# Side-chain swaps in a nanobody against ribosomal protein eL30

The target was the large ribosomal subunit protein eL30 of Methanosarcina acetivorans: MMKMKINVDKSLIKAVKTGKVIVGANRTIDAAANGSAKMVVLASNCPEDIKKKIQATDIPVLEYEGTSVELGPVCGKPFTIAAMAILDVGESDILAATA

The starting binder was this nanobody: QVQLVESGGGLVQAGGSLRLSCAASGSISNFNNMGWYRQAPGKQRELVAAIINGTKLTYGDFVKGRFTISRGNAKNTVYLQMNSLSVEDTAVYYCAAAERVNSKEIDVYWGQGTQVTVSS

Predicted complex (target, then binder):
Amino acid sequence: MMKMKINVDKSLIKAVKTGKVIVGANRTIDAAANGSAKMVVLASNCPEDIKKKIQATDIPVLEYEGTSVELGPVCGKPFTIAAMAILDVGESDILAATA
Amino acid sequence: QVQLVESGGGLVQAGGSLRLSCAASGSISNFNNMGWYRQAPGKQRELVAAIINGTKLTYGDFVKGRFTISRGNAKNTVYLQMNSLSVEDTAVYYCAAAERVNSKEIDVYWGQGTQVTVSS
Repeated sequence: MMKMKINVDKSLIKAVKTGKVIVGANRTIDAAANGSAKMVVLASNCPEDIKKKIQATDIPVLEYEGTSVELGPVCGKPFTIAAMAILDVGESDILAATA
Repeated sequence: QVQLVESGGGLVQAGGSLRLSCAASGSISNFNNMGWYRQAPGKQRELVAAIINGTKLTYGDFVKGRFTISRGNAKNTVYLQMNSLSVEDTAVYYCAAAERVNSKEIDVYWGQGTQVTVSS
């Protein structure tokens, strides 16, 4: 039996650097609905209407414990991120965090 | 202490079926995030199927409707029904469970794996 600890911020940074991500609520909803997203990340203060639309899809969701003000800089962006989609995890282990 | 025990692997002819089982035990009585991954020699481990938040199902693109993940009557048990198997499905299949430890860390537990070999 093996146990692995995932640091969410480090794993998100790796996915942004080595994979393919899109940011923004409408773009994320579209990627989740058309199946191109491997997973979605939602900030803790993501508006409920956006959250419901994404959760209605089959795409795995990681609920980020920080707010959109925290999630933006983690992803190397100078703006807030309420929702983002990961299309390709690259070298990141972040997908295992959803199980 | 959390332990994952897989069973059900083996040798099967192409076009055949197998059912894998995974039981989780330990101090946590219910894992809401459980799934199956596989790894063939020389390839990266890839998602096969997962149950998220106890209810949402997701599958890897290569599954194409051939596999079904489900929960057993025991809440910490998951199954993977694999139908229409091909040689490309040959791999070690790993059960995984995930638990958030705090705002920044998630623990992922892996079983030891069960070999699935599909012969032509």

Numbering runs sequentially along each chain and follows no antibody scheme. All structures and binding effects were computed rather than measured, and may be mistaken.

## The site

The binder's CDR3 lay along the target's N-terminal strand, with binder residues 104, 106, 108 and 110 pairing backbone to backbone with target V8, I6, M4 and M2. CDR2 met the target's Q55–P60 stretch, while binder N33, Y37 and A98 gathered around the target's last residue, A99.

Each mutant was built on the running best, initially the starting design, and compared with it.

## K56R

In CDR2, K56 hydrogen-bonded to the backbone of target Q55 and T57 and rested against D58. Computationally, the binder carrying K56R bound less favorably, and the swap was dropped. No reliable pose emerged, so contacts could not explain the loss.

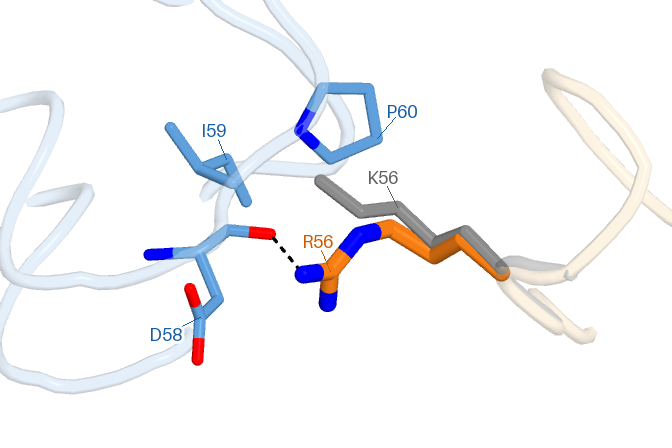
K56R near target D58, I59 and P60, with the old binder overlaid on the new pose (old side chain gray, new orange, target residues blue). In every panel, a dashed line is a polar contact in that particular model; the text follows the consensus of the predictions, so the two can differ.

## F31I, K56R, A98T and E105I

K56R returned with companions. Binder F31 in CDR1 had no lasting contact, while in CDR3, A98 touched target A99 and E105 touched target K5. Predicted binding improved, making this the running best.

I31 stayed clear of the target, and R56 added a hydrogen bond to the backbone of target I59. Binder T98 hydrogen-bonded to target A99's backbone, and I105 lay across target K5 and N7. A new hydroxyl and a strand-favoring isoleucine may have helped, but no swap could be credited individually.

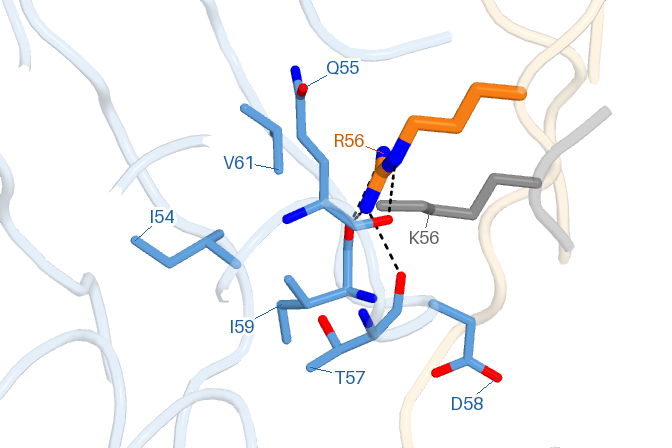
K56R beside target Q55, T57, D58 and I59.

## K104T

Besides pairing with target V8, K104 in CDR3 formed a salt bridge with target D9 and a hydrogen bond to Y64. The K104T mutant's modelled affinity was lower, so lysine stayed. Threonine kept the pairing and touched target N7 but lost D9 and Y64, a likely cost in this background.

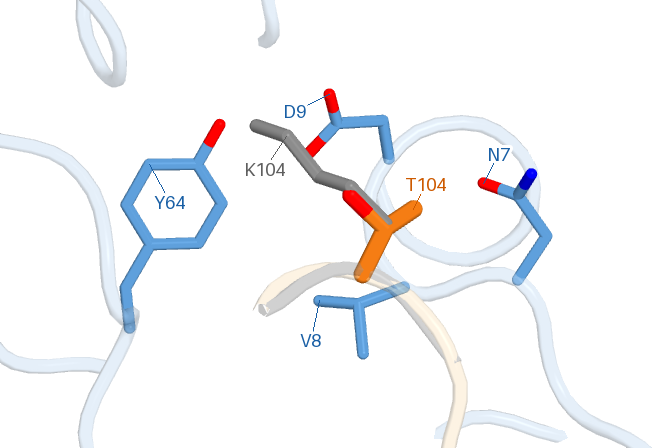
K104T beside target N7, V8, D9 and Y64.

## R100K and K104R

In CDR3, R100 formed a salt bridge with target E65 and hydrogen-bonded to E63's backbone, while K104 engaged target D9 and Y64. Binding was predicted to remain about the same, and neither swap was kept.

K100 retained the bridge to target E65, and R104 bridged target D9 and E70, although the E63 and Y64 bonds disappeared. Preserving positive charge probably suited this acidic patch.

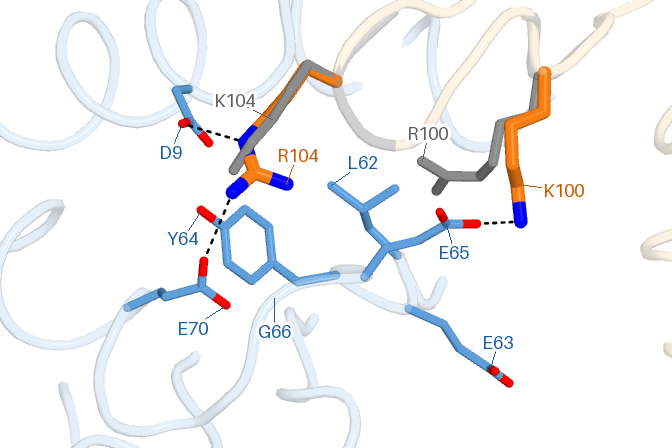
R100K and K104R among target D9, E63, Y64, E65 and E70.

## K104Y

Tyrosine next replaced the lysine that engaged target D9 and Y64. In the calculation, this mutant bound less well and was set aside. Y104 still paired with target V8 and lay against D9, but a neutral ring apparently did not make up for the salt bridge.

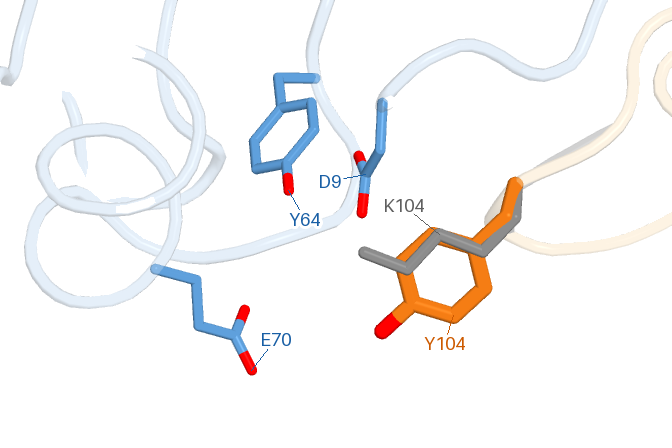
K104Y near target D9, Y64 and E70.

## A96W

Binder A96, at the base of CDR3, only grazed target A99. Predicted binding for A96W was essentially unchanged, and alanine stayed.

The tryptophan hydrogen-bonded to target A96's backbone and touched target T98 and A99. Meanwhile, binder N33 lost target A99 and binder Y37 lost target L95, so gains and losses may have cancelled.

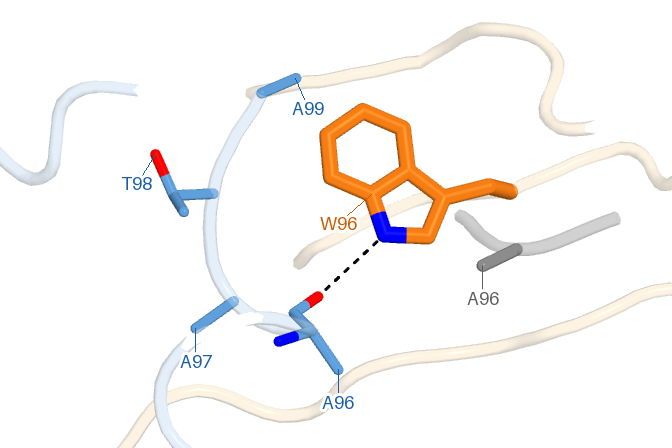
Binder A96W beside target A96, A97, T98 and A99.

## A50F, T58F, I106E and Y109Q

In CDR2, A50 touched target A99, and T58 touched target P60 while bonding to the D58 and I59 backbone. In CDR3, I106 sat against target V8 and A97, and Y109 against target K3. Computed affinity was far lower, and the mutant was discarded.

The binder could not be placed reliably. A charge in I106's nonpolar niche and crowding by the phenylalanines were plausible but inseparable causes.

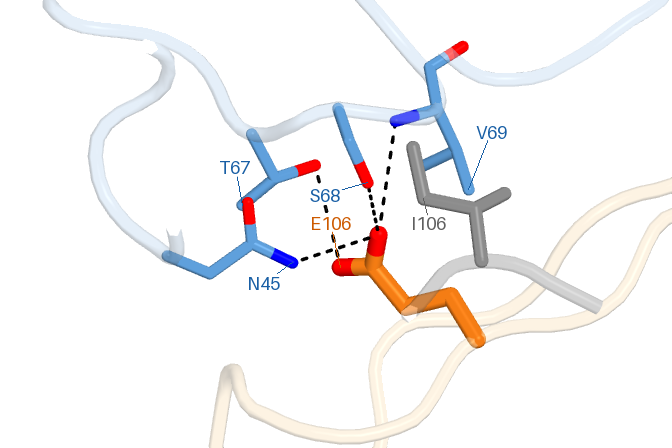
I106E with target N45, T67, S68 and V69, the old binder overlaid on the new pose.

## T58S and K104T

Binder T58 held the target's D58–P60 loop, and K104 reached target D9 and Y64. With both swapped, binding was predicted to improve slightly, giving a new running best.

S58 kept only the contact with target P60, and T104 only the pairing with target V8. Since K104T alone had hurt the same parent, T58S appeared to compensate, although the contacts did not show how. The bridge to target D9 was evidently dispensable here.

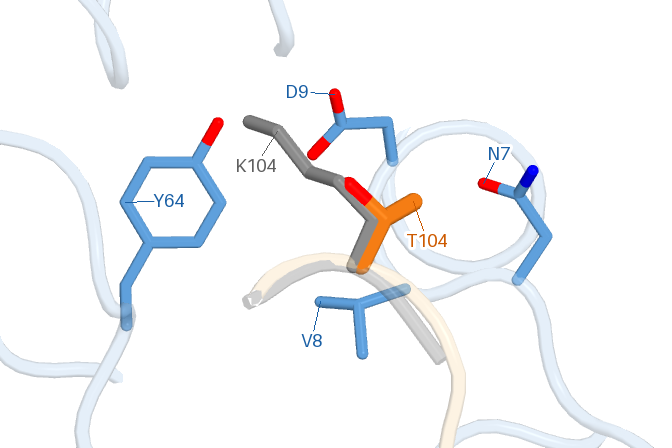
K104T with target N7, V8, D9 and Y64.

## S103R

S103 in CDR3 rested against target E65. Computationally, the binder carrying S103R bound more favorably and became the running best. Arginine kept that contact and added a salt bridge with target E70, probably because its long, positive side chain reached an acid that serine could not.

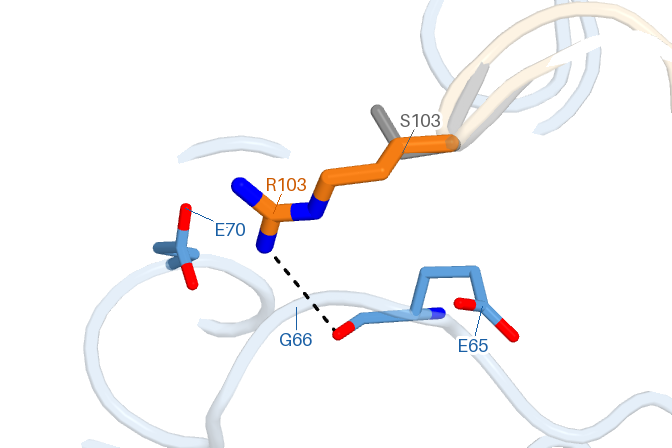
S103R beside target E65, G66 and E70.

## N33K

N33 in CDR1 touched target A99. Predicted binding weakened with N33K, which was not kept. Lysine bonded to the backbone of target A97 and T98, but binder Y37 lost its hydrogen bond to target A99. The longer side chain may have disturbed its neighbors' hold on the target's tail.

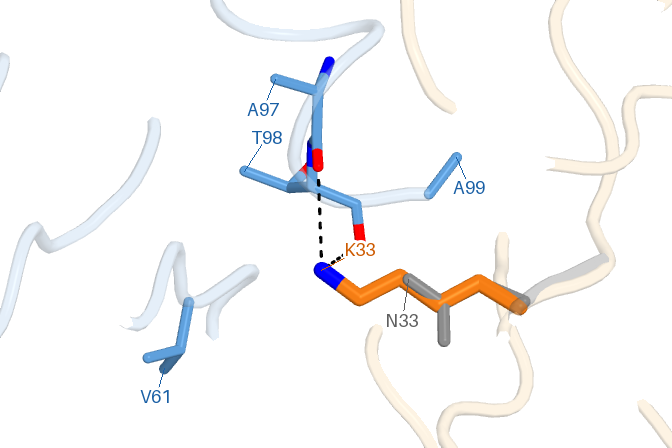
N33K near target V61, A97, T98 and A99.

## N33T

The same asparagine beside target A99 was then swapped for threonine. Modelled affinity was far lower, so N33 remained.

T33 hydrogen-bonded to target A99's backbone, while binder Y37 lost its bonds to target A96 and A99. As with lysine, a local gain seemed to come at the framework's expense.

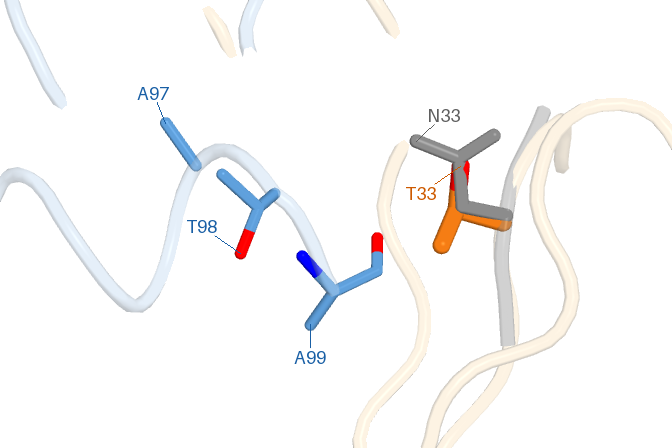
N33T beside target A97, T98 and A99.

## N33Q, I106N, D107W and Y109W

Binder N33 touched target A99, I106 paired with target I6, D107 formed salt bridges with target K3 and K5, and Y109 leaned on target K3. Binding was expected to deteriorate sharply, and the running best stood.

The pose shifted. Q33 bonded to target L95 and T98, and N106 left target I6 for the tail. Both tryptophans touched target K3, but the salt bridges were gone. Lost strand pairing and charge matching plausibly contributed, though no single swap could be blamed.

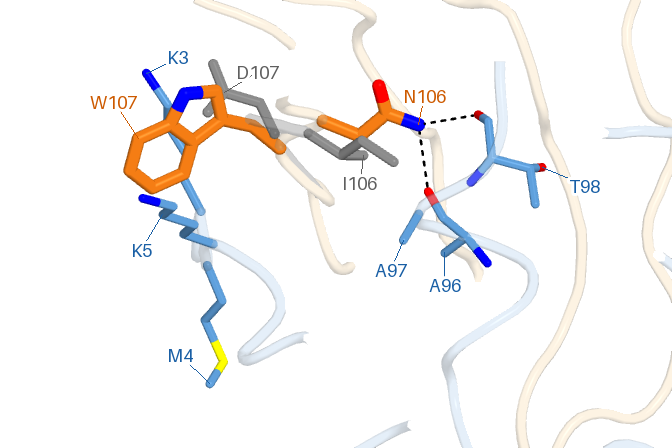
I106N and D107W near target K3–K5 and A96–T98, the old binder overlaid on the new pose.

## T98M

Binder T98 touched target A99 and hydrogen-bonded to its backbone. In the calculation, the T98M mutant bound far less favorably and was dropped.

Methionine touched target A97 and A99 without that bond. Alanine had also lacked it, so added bulk was probably part of the problem.

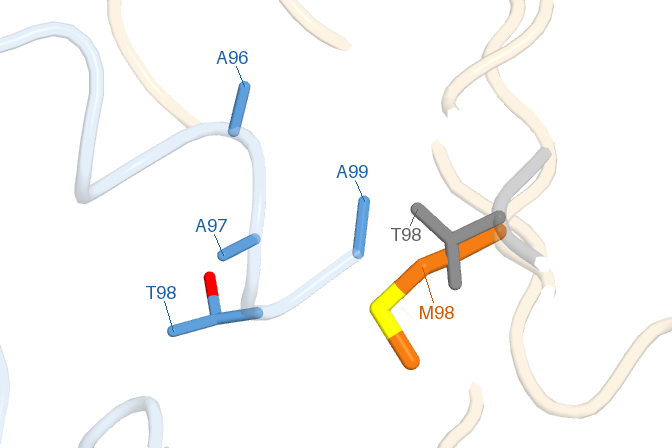
Binder T98M beside target A96–A99.

## R56M, S58Y, Y59I and T98W

Binder R56 bonded to the backbone of target T57 and I59, S58 touched target P60, and Y59 paired with target D58. Binder T98 held target A99. Predicted binding weakened greatly, and nothing was carried forward.

No dependable pose was found. Altering the loop contacts while crowding the tail may have been too disruptive.

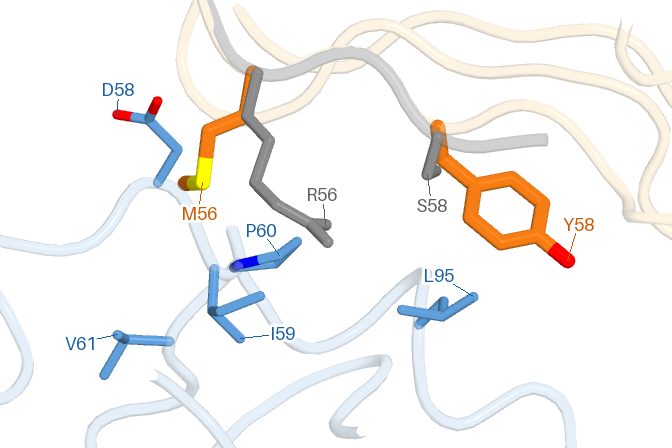
R56M and S58Y near target D58–V61 and L95, the old binder overlaid on the new pose.

## R56K

Binder R56 lay against target Q55 and bonded to the backbone of T57 and I59. With lysine restored, computed affinity was slightly higher, and this became the running best.

K56 bonded to the backbone of target Q55, T57 and I59 and also touched V61. Its compact ammonium group may have fitted these carbonyls better than arginine's broad tip, consistent with the earlier loss from K56R alone.

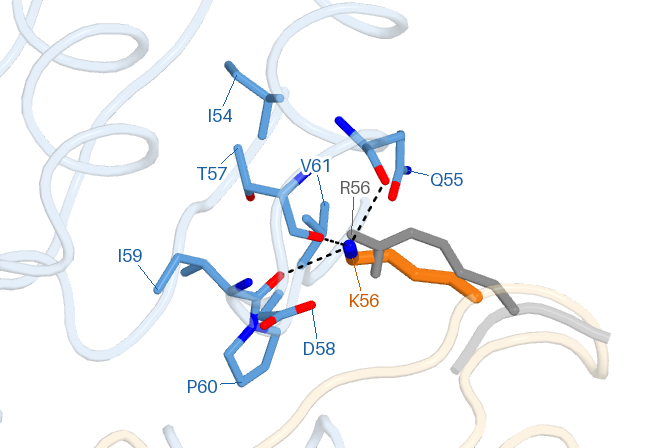
R56K among target Q55, T57, I59 and V61.

## V108I

V108 in CDR3 paired with target M4 and nestled among target M4, I6 and A96. For V108I, binding was predicted to deteriorate sharply, so valine stayed.

Isoleucine kept the pairing and touched target I6 and A96, but no longer packed against M4. A tight pocket was one possibility, though such modest changes hardly explained so large a loss.

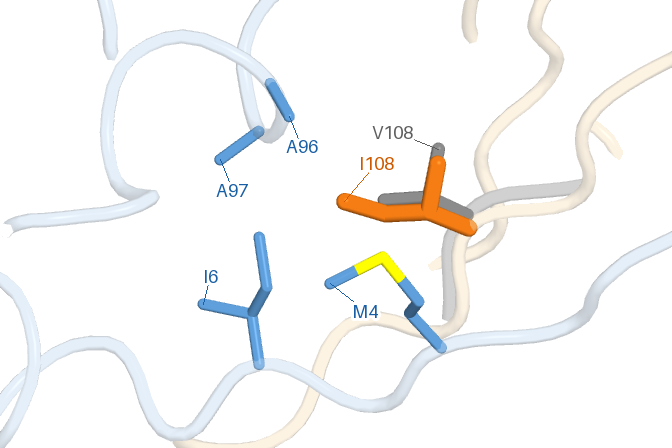
V108I among target M4, I6, A96 and A97.

## K56N and I105Y

Binder K56 bonded to the backbone of target Q55, T57 and I59, and I105 covered target K5 and N7. Computationally, this mutant bound far less favorably and was discarded.

Y105 kept the same partners, whereas N56 only brushed the loop and binder Y59 lost its pairing with target D58. Shortening and neutralizing residue 56 seemed the likelier cause, but the swaps were not tested separately.

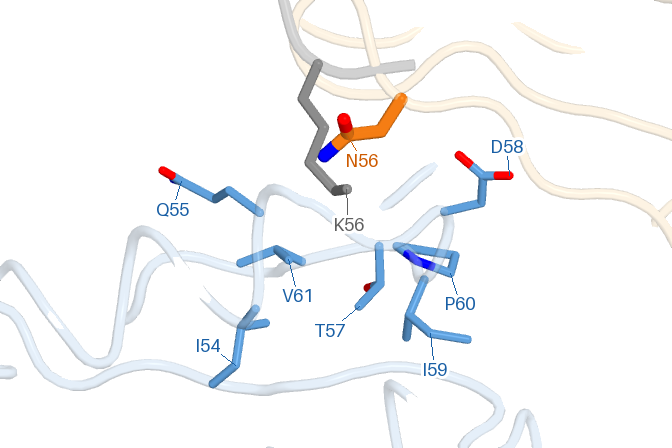
K56N near target Q55, T57, I59 and V61.

## The resulting design

The overall best was the R56K mutant, predicted to bind far better than the start, with a confidently modelled interface. It carried F31I, T58S, A98T, S103R, K104T and E105I, with the original lysine back at 56.

Its sequence was: QVQLVESGGGLVQAGGSLRLSCAASGSISNINNMGWYRQAPGKQRELVAAIINGTKLSYGDFVKGRFTISRGNAKNTVYLQMNSLSVEDTAVYYCAATERVNRTIIDVYWGQGTQVTVSS

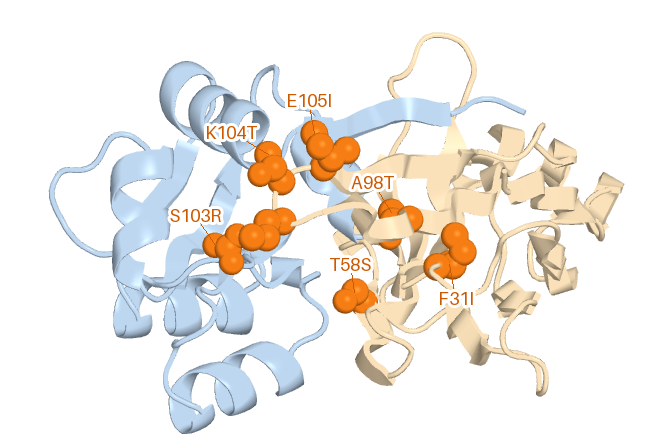
The final complex, with the target pale blue, the binder pale orange and side chains differing from the start as orange spheres.

## What this target wanted from a binder

The predictions favored a CDR3 paired along the target's N-terminal strand, with nonpolar I105 and I106, valine at 108, and acidic D107 facing target K3 and K5. They also favored positive side chains at binder 100 and 103, opposite target E65 and E70. Removing the charge at binder 104 was costly alone but tolerated alongside S58.

At the target's Q55–V61 stretch, the models preferred lysine at binder 56, accompanied by a small S58 and backbone pairing from Y59. At the target's tail, they preferred asparagine at binder 33 and a compact threonine at 98, with framework Y37 close by.

The predictions argued against replacing binder N33, enlarging 98 or 108, and combinations that made 106 polar or stripped the charge from 56. Extra contacts alone were a poor guide, especially near the tail, where they often displaced existing ones.